# Reshaping a nanobody against a CBM-cenC domain-containing protein

The starting design is a nanobody that sets all three binding loops, CDR1 to CDR3, against the strands and adjoining loops of its target, a CBM-cenC domain-containing protein. Every structure and binding outcome here is computed rather than measured.

Target sequence: MPQLLVNPGFETGLLAPWTSTGIVNVLTAPPDAAHTGTKSVELDSDTTGASISQIVFFPILPGSSLRLSFFLRRDAGFSTDITATVTNFGIPVLTISIPAASNPEEEENEWAYYEGYSSPLPFGAPFGVTVTVSIAGVPKGDAQVVFDDIFLFPFF

Starting nanobody: EVQLQASGGGLVQPGGSLRLSCAASGIIDGINYMSWYRQAPGKQREVVATITSQGHTKYQDSVEGRFTISRDMAKNTVYLQMNSLKPEDTAVYFCNAKYSELSKVEYWGQGTQVTVSS

Structure prediction before any mutation:
């Protein structure tokens, strides 16, 4: 069981244990609700942005690293930045930045895979990390993105 | 399949009020966005107000402060309270339901006429 996040595919139909800011919906109905299974999460950024976060506790082994991955779906007109971070005691150890300008037309409303890696973790503290996925606010209109299968893997 | 029944339109004088209702039935699980649209003669249909399954609301600038969208979860009904009505609010009003803003699947109710005239 290498995957660390709880409810990573939203298959419970609830957001918990993820917490959120802004407009966030667990999508529970077909036909286009999910990458795998039947459910996913939509972040909807009006003027203030939106995010989901989860704190994960696990033993940190010296020299281990983290891989964060997810699938997302958005329209080609999606106009705001997507950021995913992993922090340890407020210190960023992994950041995935997907600028609005990098939204290719071939990903128009199709699931796309993203991943990022941390450097080896600085210390084997017993605490853990906070994973946050967010989109920035959009002054003139709505920006929506759907995420599914948000996985955090330790590796050595 | 979702069915939407809009009602509550009518004739009202400027400055008056109306309350529109949109009752949803059928397979409504997973509907996250319900909206009111309106269409005046010779114009394109436009969104007026939206409410999400979490209770967040969004309004067209021209109606903000005058219109209030709300929902009754027990009745699966969305309301549009329209206060301080103006002649330019005259239109056919439609309710709409979606699972997601990115979904190609959406449902429309029959229109209800709102007429504001002196």
């Amino acid at each position: 069981m290498p995957q660390l996040l709880v409810n990573p595919g939203f298959e419970t139909g609830l957001l918990a244990p993820w917490t959120s800011t802004g407009i966030v919906n667990v999508l529970t109905a077909p036909p286009d609700a999910a990458h795998t299974g039947t459910k996913s999460v939509e972040l909807d950024s009006d003027t203030t942005g939106a995010s989901i976060s989860q704190i994960v506790f696990f033993p940190i082994l010296p020299g281990s690293s983290l891989r964060l991955s997810f699938f997302l779906r958005r329209d080609a007109g999606f106009s705001t930045d997507i950021t995913a971070t992993v922090t340890n005691f407020g210190i960023p150890v992994l950041t995935i930045s997907i600028p609005a300008a990098s939204n290719p037309e071939e990903e128009e409303n199709e699931w796309a895979y993203y991943e990022g890696y941390s450097s080896p973790l600085p210390f084997g503290a017993p605490f853990g990390v906070t994973v946050t996925v967010s989109i920035a606010g959009v002054p003139k209109g709505d920006a929506q993105v759907v995420f599914d299968d948000i996985f955090l893997f330790p590796f050595f | 399949e979702v069915q939407l029944q809009a009602s509550g339109g009518g004739l009202v004088q400027p400055g008056g009020s109306l309350r529109l209702s949109c009752a949803a039935s059928g397979i409504i699980d997973g509907i996250n966005y319900m909206s009111w649209y309106r269409q005046a003669p010779g114009k394109q249909r436009e969104v007026v107000a939206t409410i999400t399954s979490q209770g967040h609301t969004k309004y067209q600038d021209s109606v903000e402060g005058r219109f209030t969208i709300s929902r009754d979860m027990a009745k699966n009904t969305v309301y549009l309270q329209m206060n301080s009505l103006k002649p330019e609010d005259t239109a056919v009003y439609f309710c709409n339901a979606k699972y997601s803003e990115l979904s190609k699947v959406e449902y429309w109710g029959q229109g209800t006429q709102v007429t504001v005239s002196s």

Residues are numbered sequentially along each chain, not by an antibody scheme. In CDR1, Tyr33 hydrogen-bonds to target Asn25, Glu42 and Asp44. In CDR2, Lys58 forms salt bridges with target Asp44 and Asp142. CDR3 covers target residues including Leu27, Ala29, Pro31 and Asp75. Each candidate makes replacements in the template, meaning the best nanobody so far.

1. What happens on changing valine 105 to phenylalanine? The modelled interface holds about level, and the template stays. Valine touches target Pro31, while the ring also reaches Pro30 and Asp32, so wider contact alone brings no clear gain.

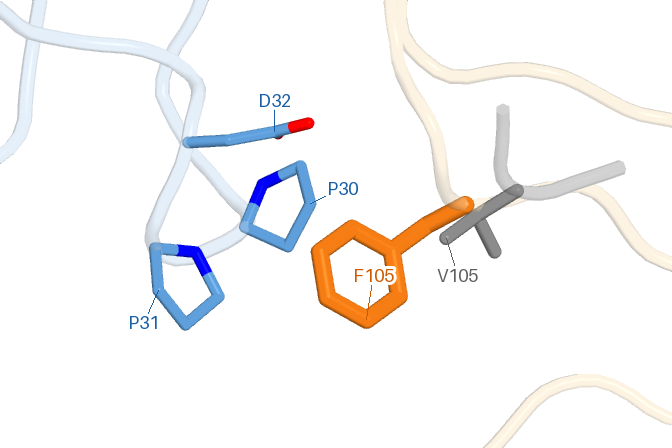
Valine 105 to phenylalanine near target Pro30, Pro31 and Asp32, with the old side chain gray, the new one orange and target residues blue. Dashes in these pictures mark polar contacts in a single prediction; the discussion ignores those that don't recur across predictions.

2. How does leucine 102 to methionine fare? It is inferior by the score. Leucine rests against target Asp75 and Gln144, but the methionine candidate cannot be placed reliably, so there are no new contacts to explain the result.

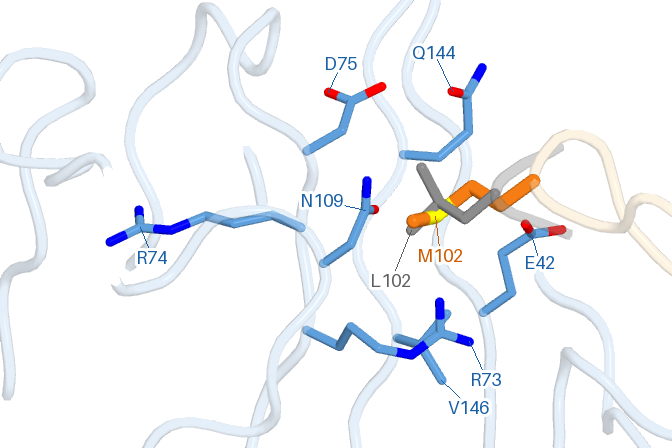
Leucine 102 to methionine near target Arg73, Asp75 and Gln144.

3. What does serine 103 to isoleucine do? The modelled interface improves greatly, and this candidate becomes the template. A hydrogen bond to target Asp32 gives way to packing against Pro30, Ala33 and Arg73, whose carbon-rich parts probably suit a nonpolar side chain. Nanobody Leu102 gains a backbone hydrogen bond to target Glu42 and trades contact with Gln144 for Arg73. Nanobody Asp61 also forms a salt bridge with target Lys140.

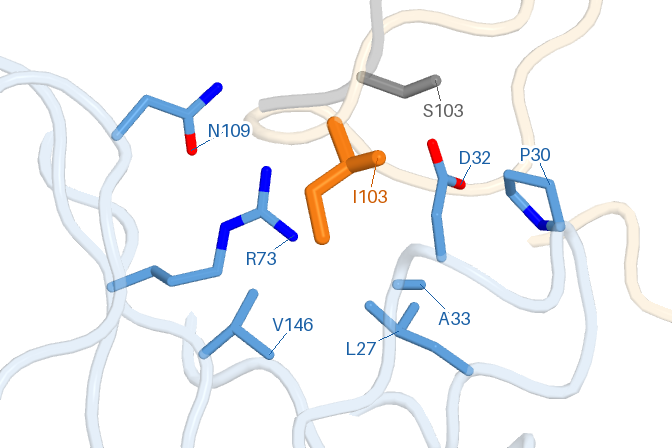
Serine 103 to isoleucine near target Pro30, Asp32, Ala33 and Arg73.

4. What does valine 105 to phenylalanine do on this template? It is superior by the score and is carried forward. Valine now touches target Pro30, and the ring adds Ala29, although the salt bridge to target Lys140 is lost. Ile103 seems to have repositioned the loop, giving a previously neutral replacement something useful to reach.

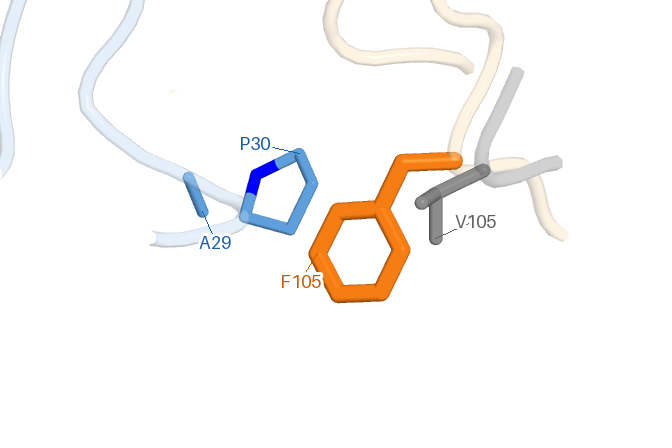
Valine 105 to phenylalanine beside target Ala29 and Pro30.

5. What comes of pairing glycine 30 to asparagine with tyrosine 33 to tryptophan? The modelled interface deteriorates sharply. Asparagine hydrogen-bonds to target Thr28, which glycine only grazes. Tryptophan lies against target Ile23 and Asp44 and still bonds to Glu42, but loses tyrosine's hydrogen bonds to Asn25 and Asp44. That loss is a plausible cause, though neither replacement is tested alone.

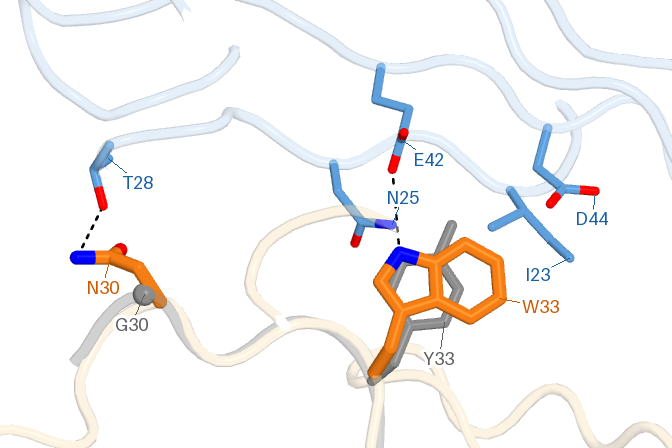
Glycine 30 to asparagine and tyrosine 33 to tryptophan near target Asn25, Thr28, Glu42 and Asp44.

6. What about leucine 102 to glutamate? This candidate is far inferior by the score. Leucine sits among target Arg73, Arg74, Asp75 and Val146. Glutamate hydrogen-bonds to the backbone of Asp75, but loses the Arg73 contact and brings its negative charge near Asp75's own. Repulsion and reduced packing probably outweigh the new bond.

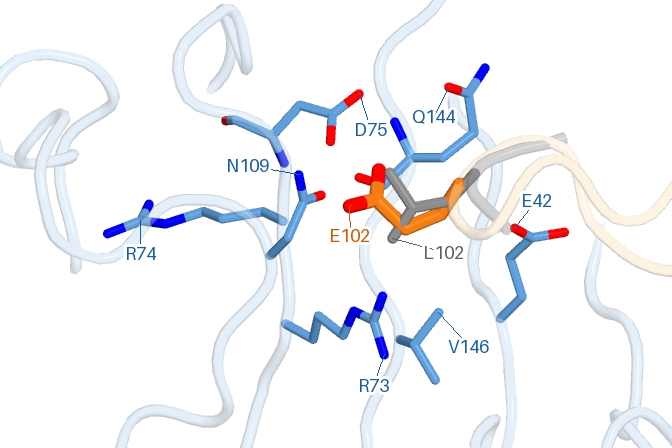
Leucine 102 to glutamate among target Arg73, Arg74, Asp75 and Val146.

7. How do histidine 56 to tyrosine and lysine 58 to arginine fare together? The modelled interface improves, and both enter the template. Tyrosine keeps histidine's contact with target Ile23 and adds Gly22. Lysine by now pairs only with target Asp142, whereas arginine's broad charged group bridges Asp44 and Asp142 and rests against the latter. Either replacement, or both, could account for the gain.

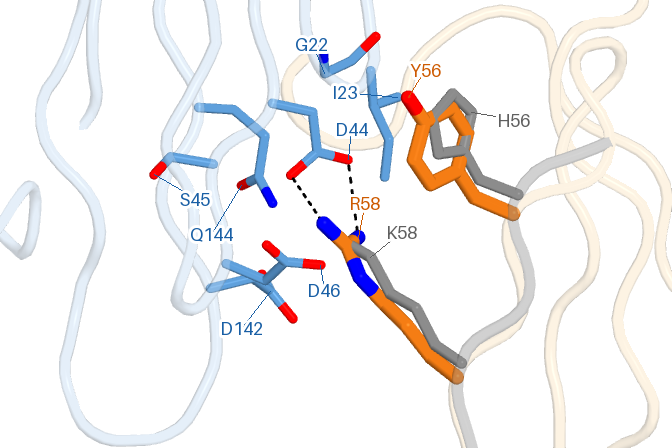
Histidine 56 to tyrosine and lysine 58 to arginine near target Gly22, Ile23, Asp44 and Asp142.

8. What follows from arginine 58 to asparagine? The modelled interface deteriorates greatly. The short, neutral side chain finds no lasting partner, and losing the salt bridges to target Asp44 and Asp142 is the likely cost. Nanobody Phe105 also loses touch with target Ala29.

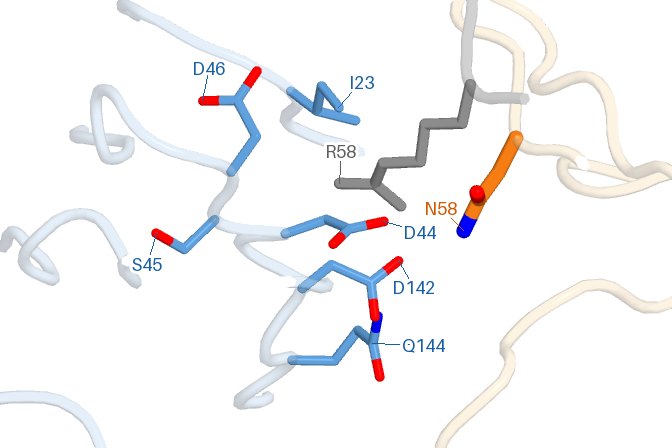
Arginine 58 to asparagine near target Asp44, Asp46 and Asp142.

9. What is the effect of glutamate 101 to tyrosine with isoleucine 103 to methionine? By the score, the pair is inferior. Position 101 still touches target Gln144 but loses its backbone hydrogen bond to Glu42. Methionine keeps target Ala33 and Arg73 while giving up Pro30. Either loss could matter.

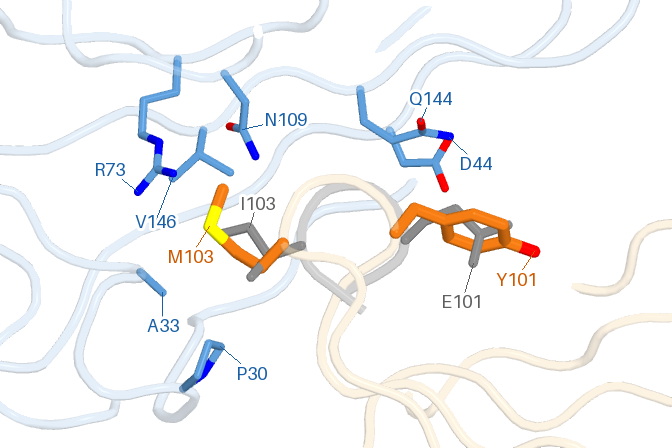
Glutamate 101 to tyrosine and isoleucine 103 to methionine near target Pro30, Ala33, Arg73 and Gln144.

10. How does phenylalanine 105 to isoleucine compare? The modelled interface deteriorates. Like the valine before it, isoleucine meets target Pro30 without reaching Ala29, suggesting that shape matters here as well as nonpolar character.

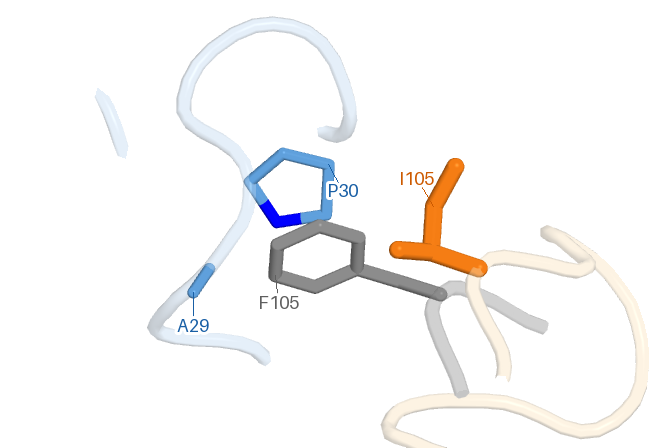
Phenylalanine 105 to isoleucine beside target Ala29 and Pro30.

11. Where does arginine 58 to tryptophan lead? To a candidate that is far inferior by the score. No dependable bound arrangement emerges, so its contacts are unknown, but a neutral ring cannot reproduce arginine's salt bridges to target Asp44 and Asp142.

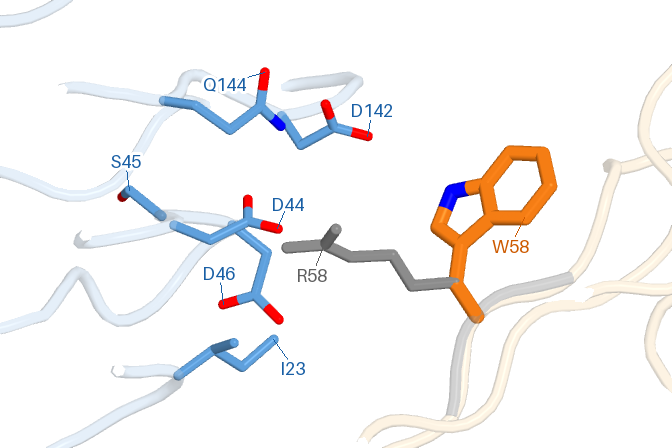
Arginine 58 to tryptophan, laid onto the template's pose, near target Asp44 and Asp142.

12. What if tyrosine 56 to valine accompanies arginine 58 to histidine? The modelled interface deteriorates steeply. Valine retains target Ile23 but loses Gly22. Histidine touches and hydrogen-bonds to target Asp46 in place of the bridges to Asp44 and Asp142. The result fits a need for positive charge at 58, though valine may contribute.

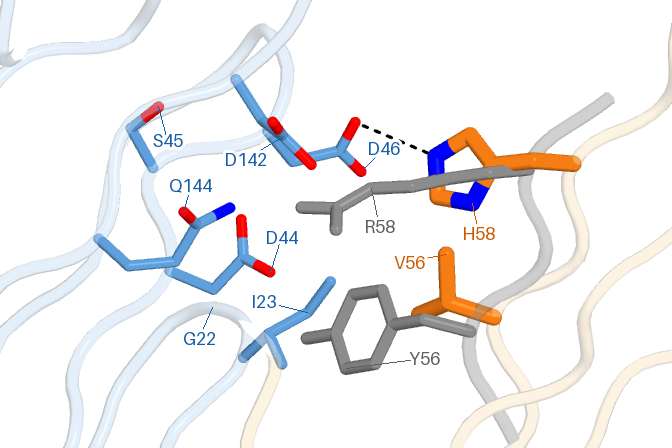
Tyrosine 56 to valine and arginine 58 to histidine near target Gly22, Ile23, Asp46 and Asp142.

13. How does arginine 58 to methionine combine with phenylalanine 105 to tryptophan? The result is far inferior by the score. Methionine leans on target Ile23, leaving Asp44 and Asp142 without their salt bridges. Tryptophan, despite its size, keeps only target Pro30 and loses Ala29. The two effects cannot be separated.

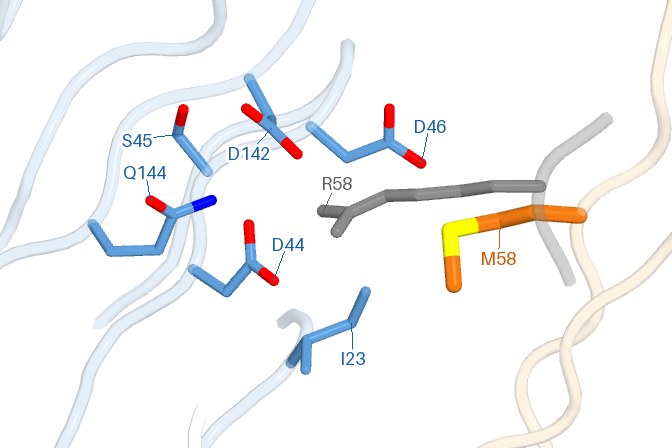
Arginine 58 to methionine near target Ile23, Asp44 and Asp142.

14. What do tyrosine 33 to arginine and leucine 102 to proline do together? The modelled interface deteriorates severely. In the template, both positions hydrogen-bond to target Glu42, Leu102 through its backbone. Proline has no backbone amide hydrogen and restricts loop shape, which may matter, but the candidate's placement is too uncertain to identify a cause.

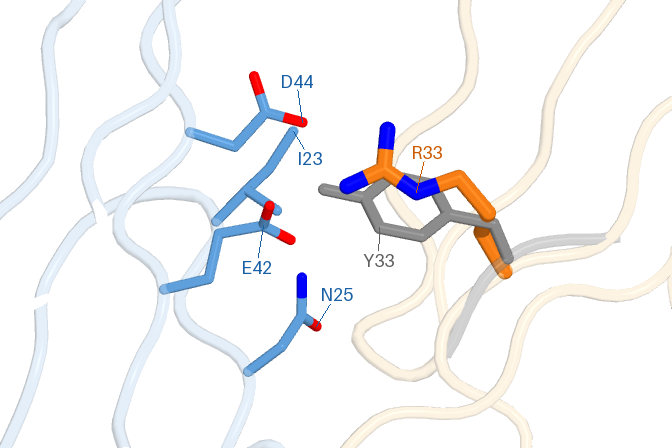
Tyrosine 33 to arginine, laid onto the template's pose, near target Asn25, Glu42 and Asp44.

15. And tyrosine 99 to tryptophan? It is inferior by the score. Both rings rest on target Ala29, so the contacts do not explain the difference.

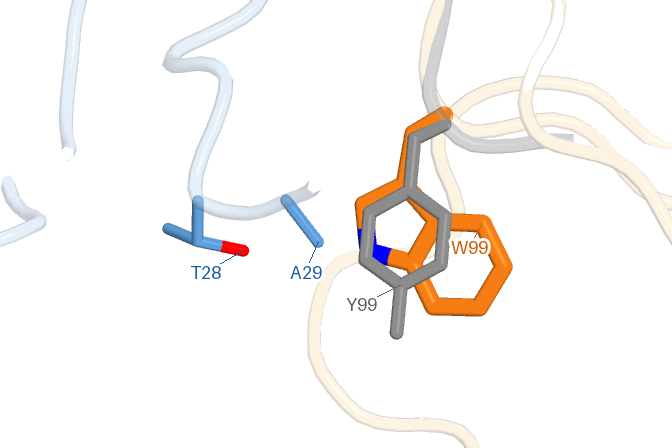
Tyrosine 99 to tryptophan beside target Thr28 and Ala29.

16. What results from arginine 58 to tyrosine? The modelled interface deteriorates by a wide margin. Tyrosine touches target Ile23 and hydrogen-bonds to Asp46, while nanobody Thr52 loses its own contact with that isoleucine. These neutral interactions appear to be poor substitutes for the salt bridges to target Asp44 and Asp142.

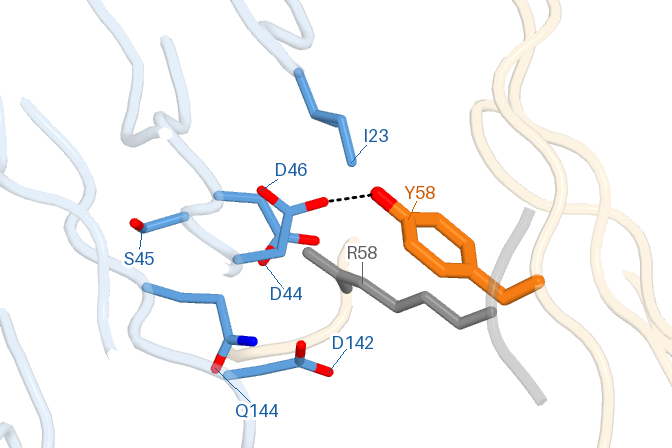
Arginine 58 to tyrosine near target Ile23, Asp44, Asp46 and Asp142.

17. How does isoleucine 103 to threonine fare alongside phenylalanine 105 to leucine? By the score, this candidate is far inferior. Threonine keeps target Pro30 and Ala33 but loses Arg73, and leucine keeps Pro30 but loses Ala29. Nanobody Leu102 also gives up its backbone bond to target Glu42 and shifts from Arg73 to Gln144. CDR3 seems less well seated, and extra packing by nanobody Tyr33 apparently does not compensate. Neither replacement can be singled out.

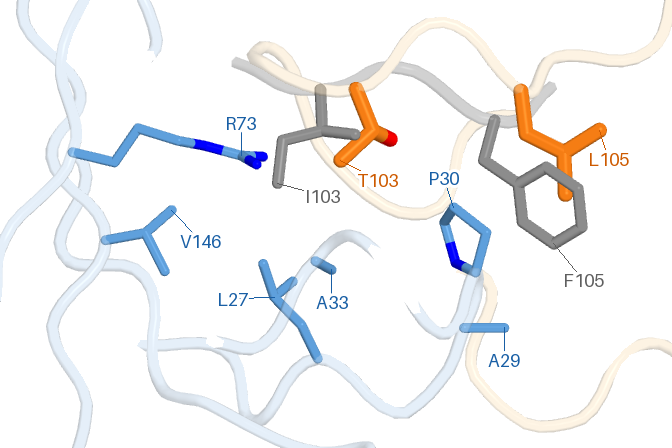
Isoleucine 103 to threonine and phenylalanine 105 to leucine near target Ala29, Pro30, Ala33 and Arg73.

18. What happens with asparagine 32 to tyrosine plus serine 100 to glycine? The modelled interface deteriorates greatly. In the template, Asn32 touches target Asn25 and hydrogen-bonds to the backbone of Val26, while nanobody Ser100 touches target Leu27 and bonds to Glu42. Added bulk at one site or a missing side chain at the other could disturb these contacts, but without a reliable placement that remains conjecture.

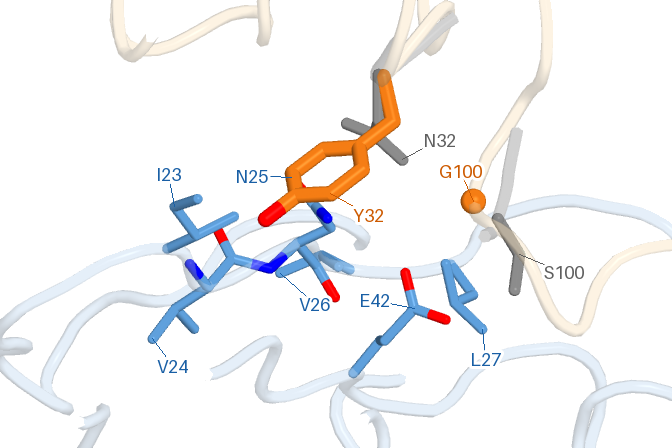
Asparagine 32 to tyrosine and serine 100 to glycine, laid onto the template's pose, near target Asn25, Val26, Leu27 and Glu42.

The best design overall is candidate 7, which carries histidine 56 to tyrosine, lysine 58 to arginine, serine 103 to isoleucine and valine 105 to phenylalanine. It is far superior to the starting design by the score, and its interface is predicted with confidence.

Final nanobody: EVQLQASGGGLVQPGGSLRLSCAASGIIDGINYMSWYRQAPGKQREVVATITSQGYTRYQDSVEGRFTISRDMAKNTVYLQMNSLKPEDTAVYFCNAKYSELIKFEYWGQGTQVTVSS

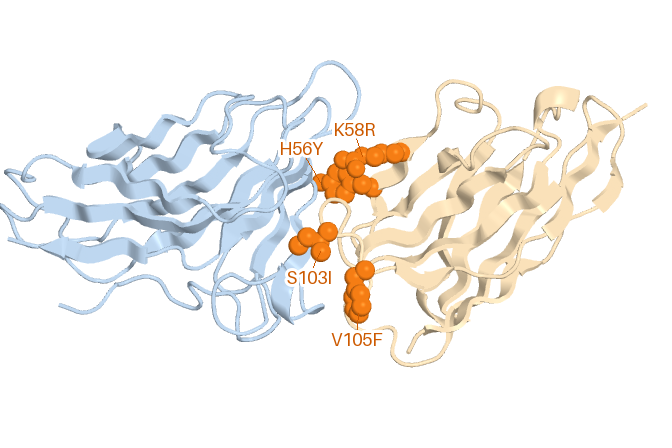
The final complex, with the target pale blue, the nanobody pale orange and side chains that differ from the start as orange spheres.

For this target, the predictions favor a long, positively charged side chain at nanobody position 58, facing target Asp44 and Asp142. Every candidate that removes Arg58 fares much worse. Nearby, nanobody Tyr56 covers target Gly22 and Ile23, though its separate contribution is unknown.

In CDR3, the predictions favor nonpolar side chains of particular shapes: leucine at 102 against target Arg73 to Asp75 and Val146, isoleucine at 103 against Pro30, Ala33 and Arg73, and phenylalanine at 105 across Ala29 and Pro30. The phenylalanine shows its benefit only once the isoleucine is present.

They also favor keeping the hydrogen bonds from nanobody Asn32, Tyr33, Ser100 and the CDR3 backbone to the target strands around Asn25 and Glu42, although those three residues are changed only in paired replacements. The predictions argue against an acid or methionine at 102, tryptophan at 99, isoleucine at 105, and trading the salt bridges at 58 for neutral contacts.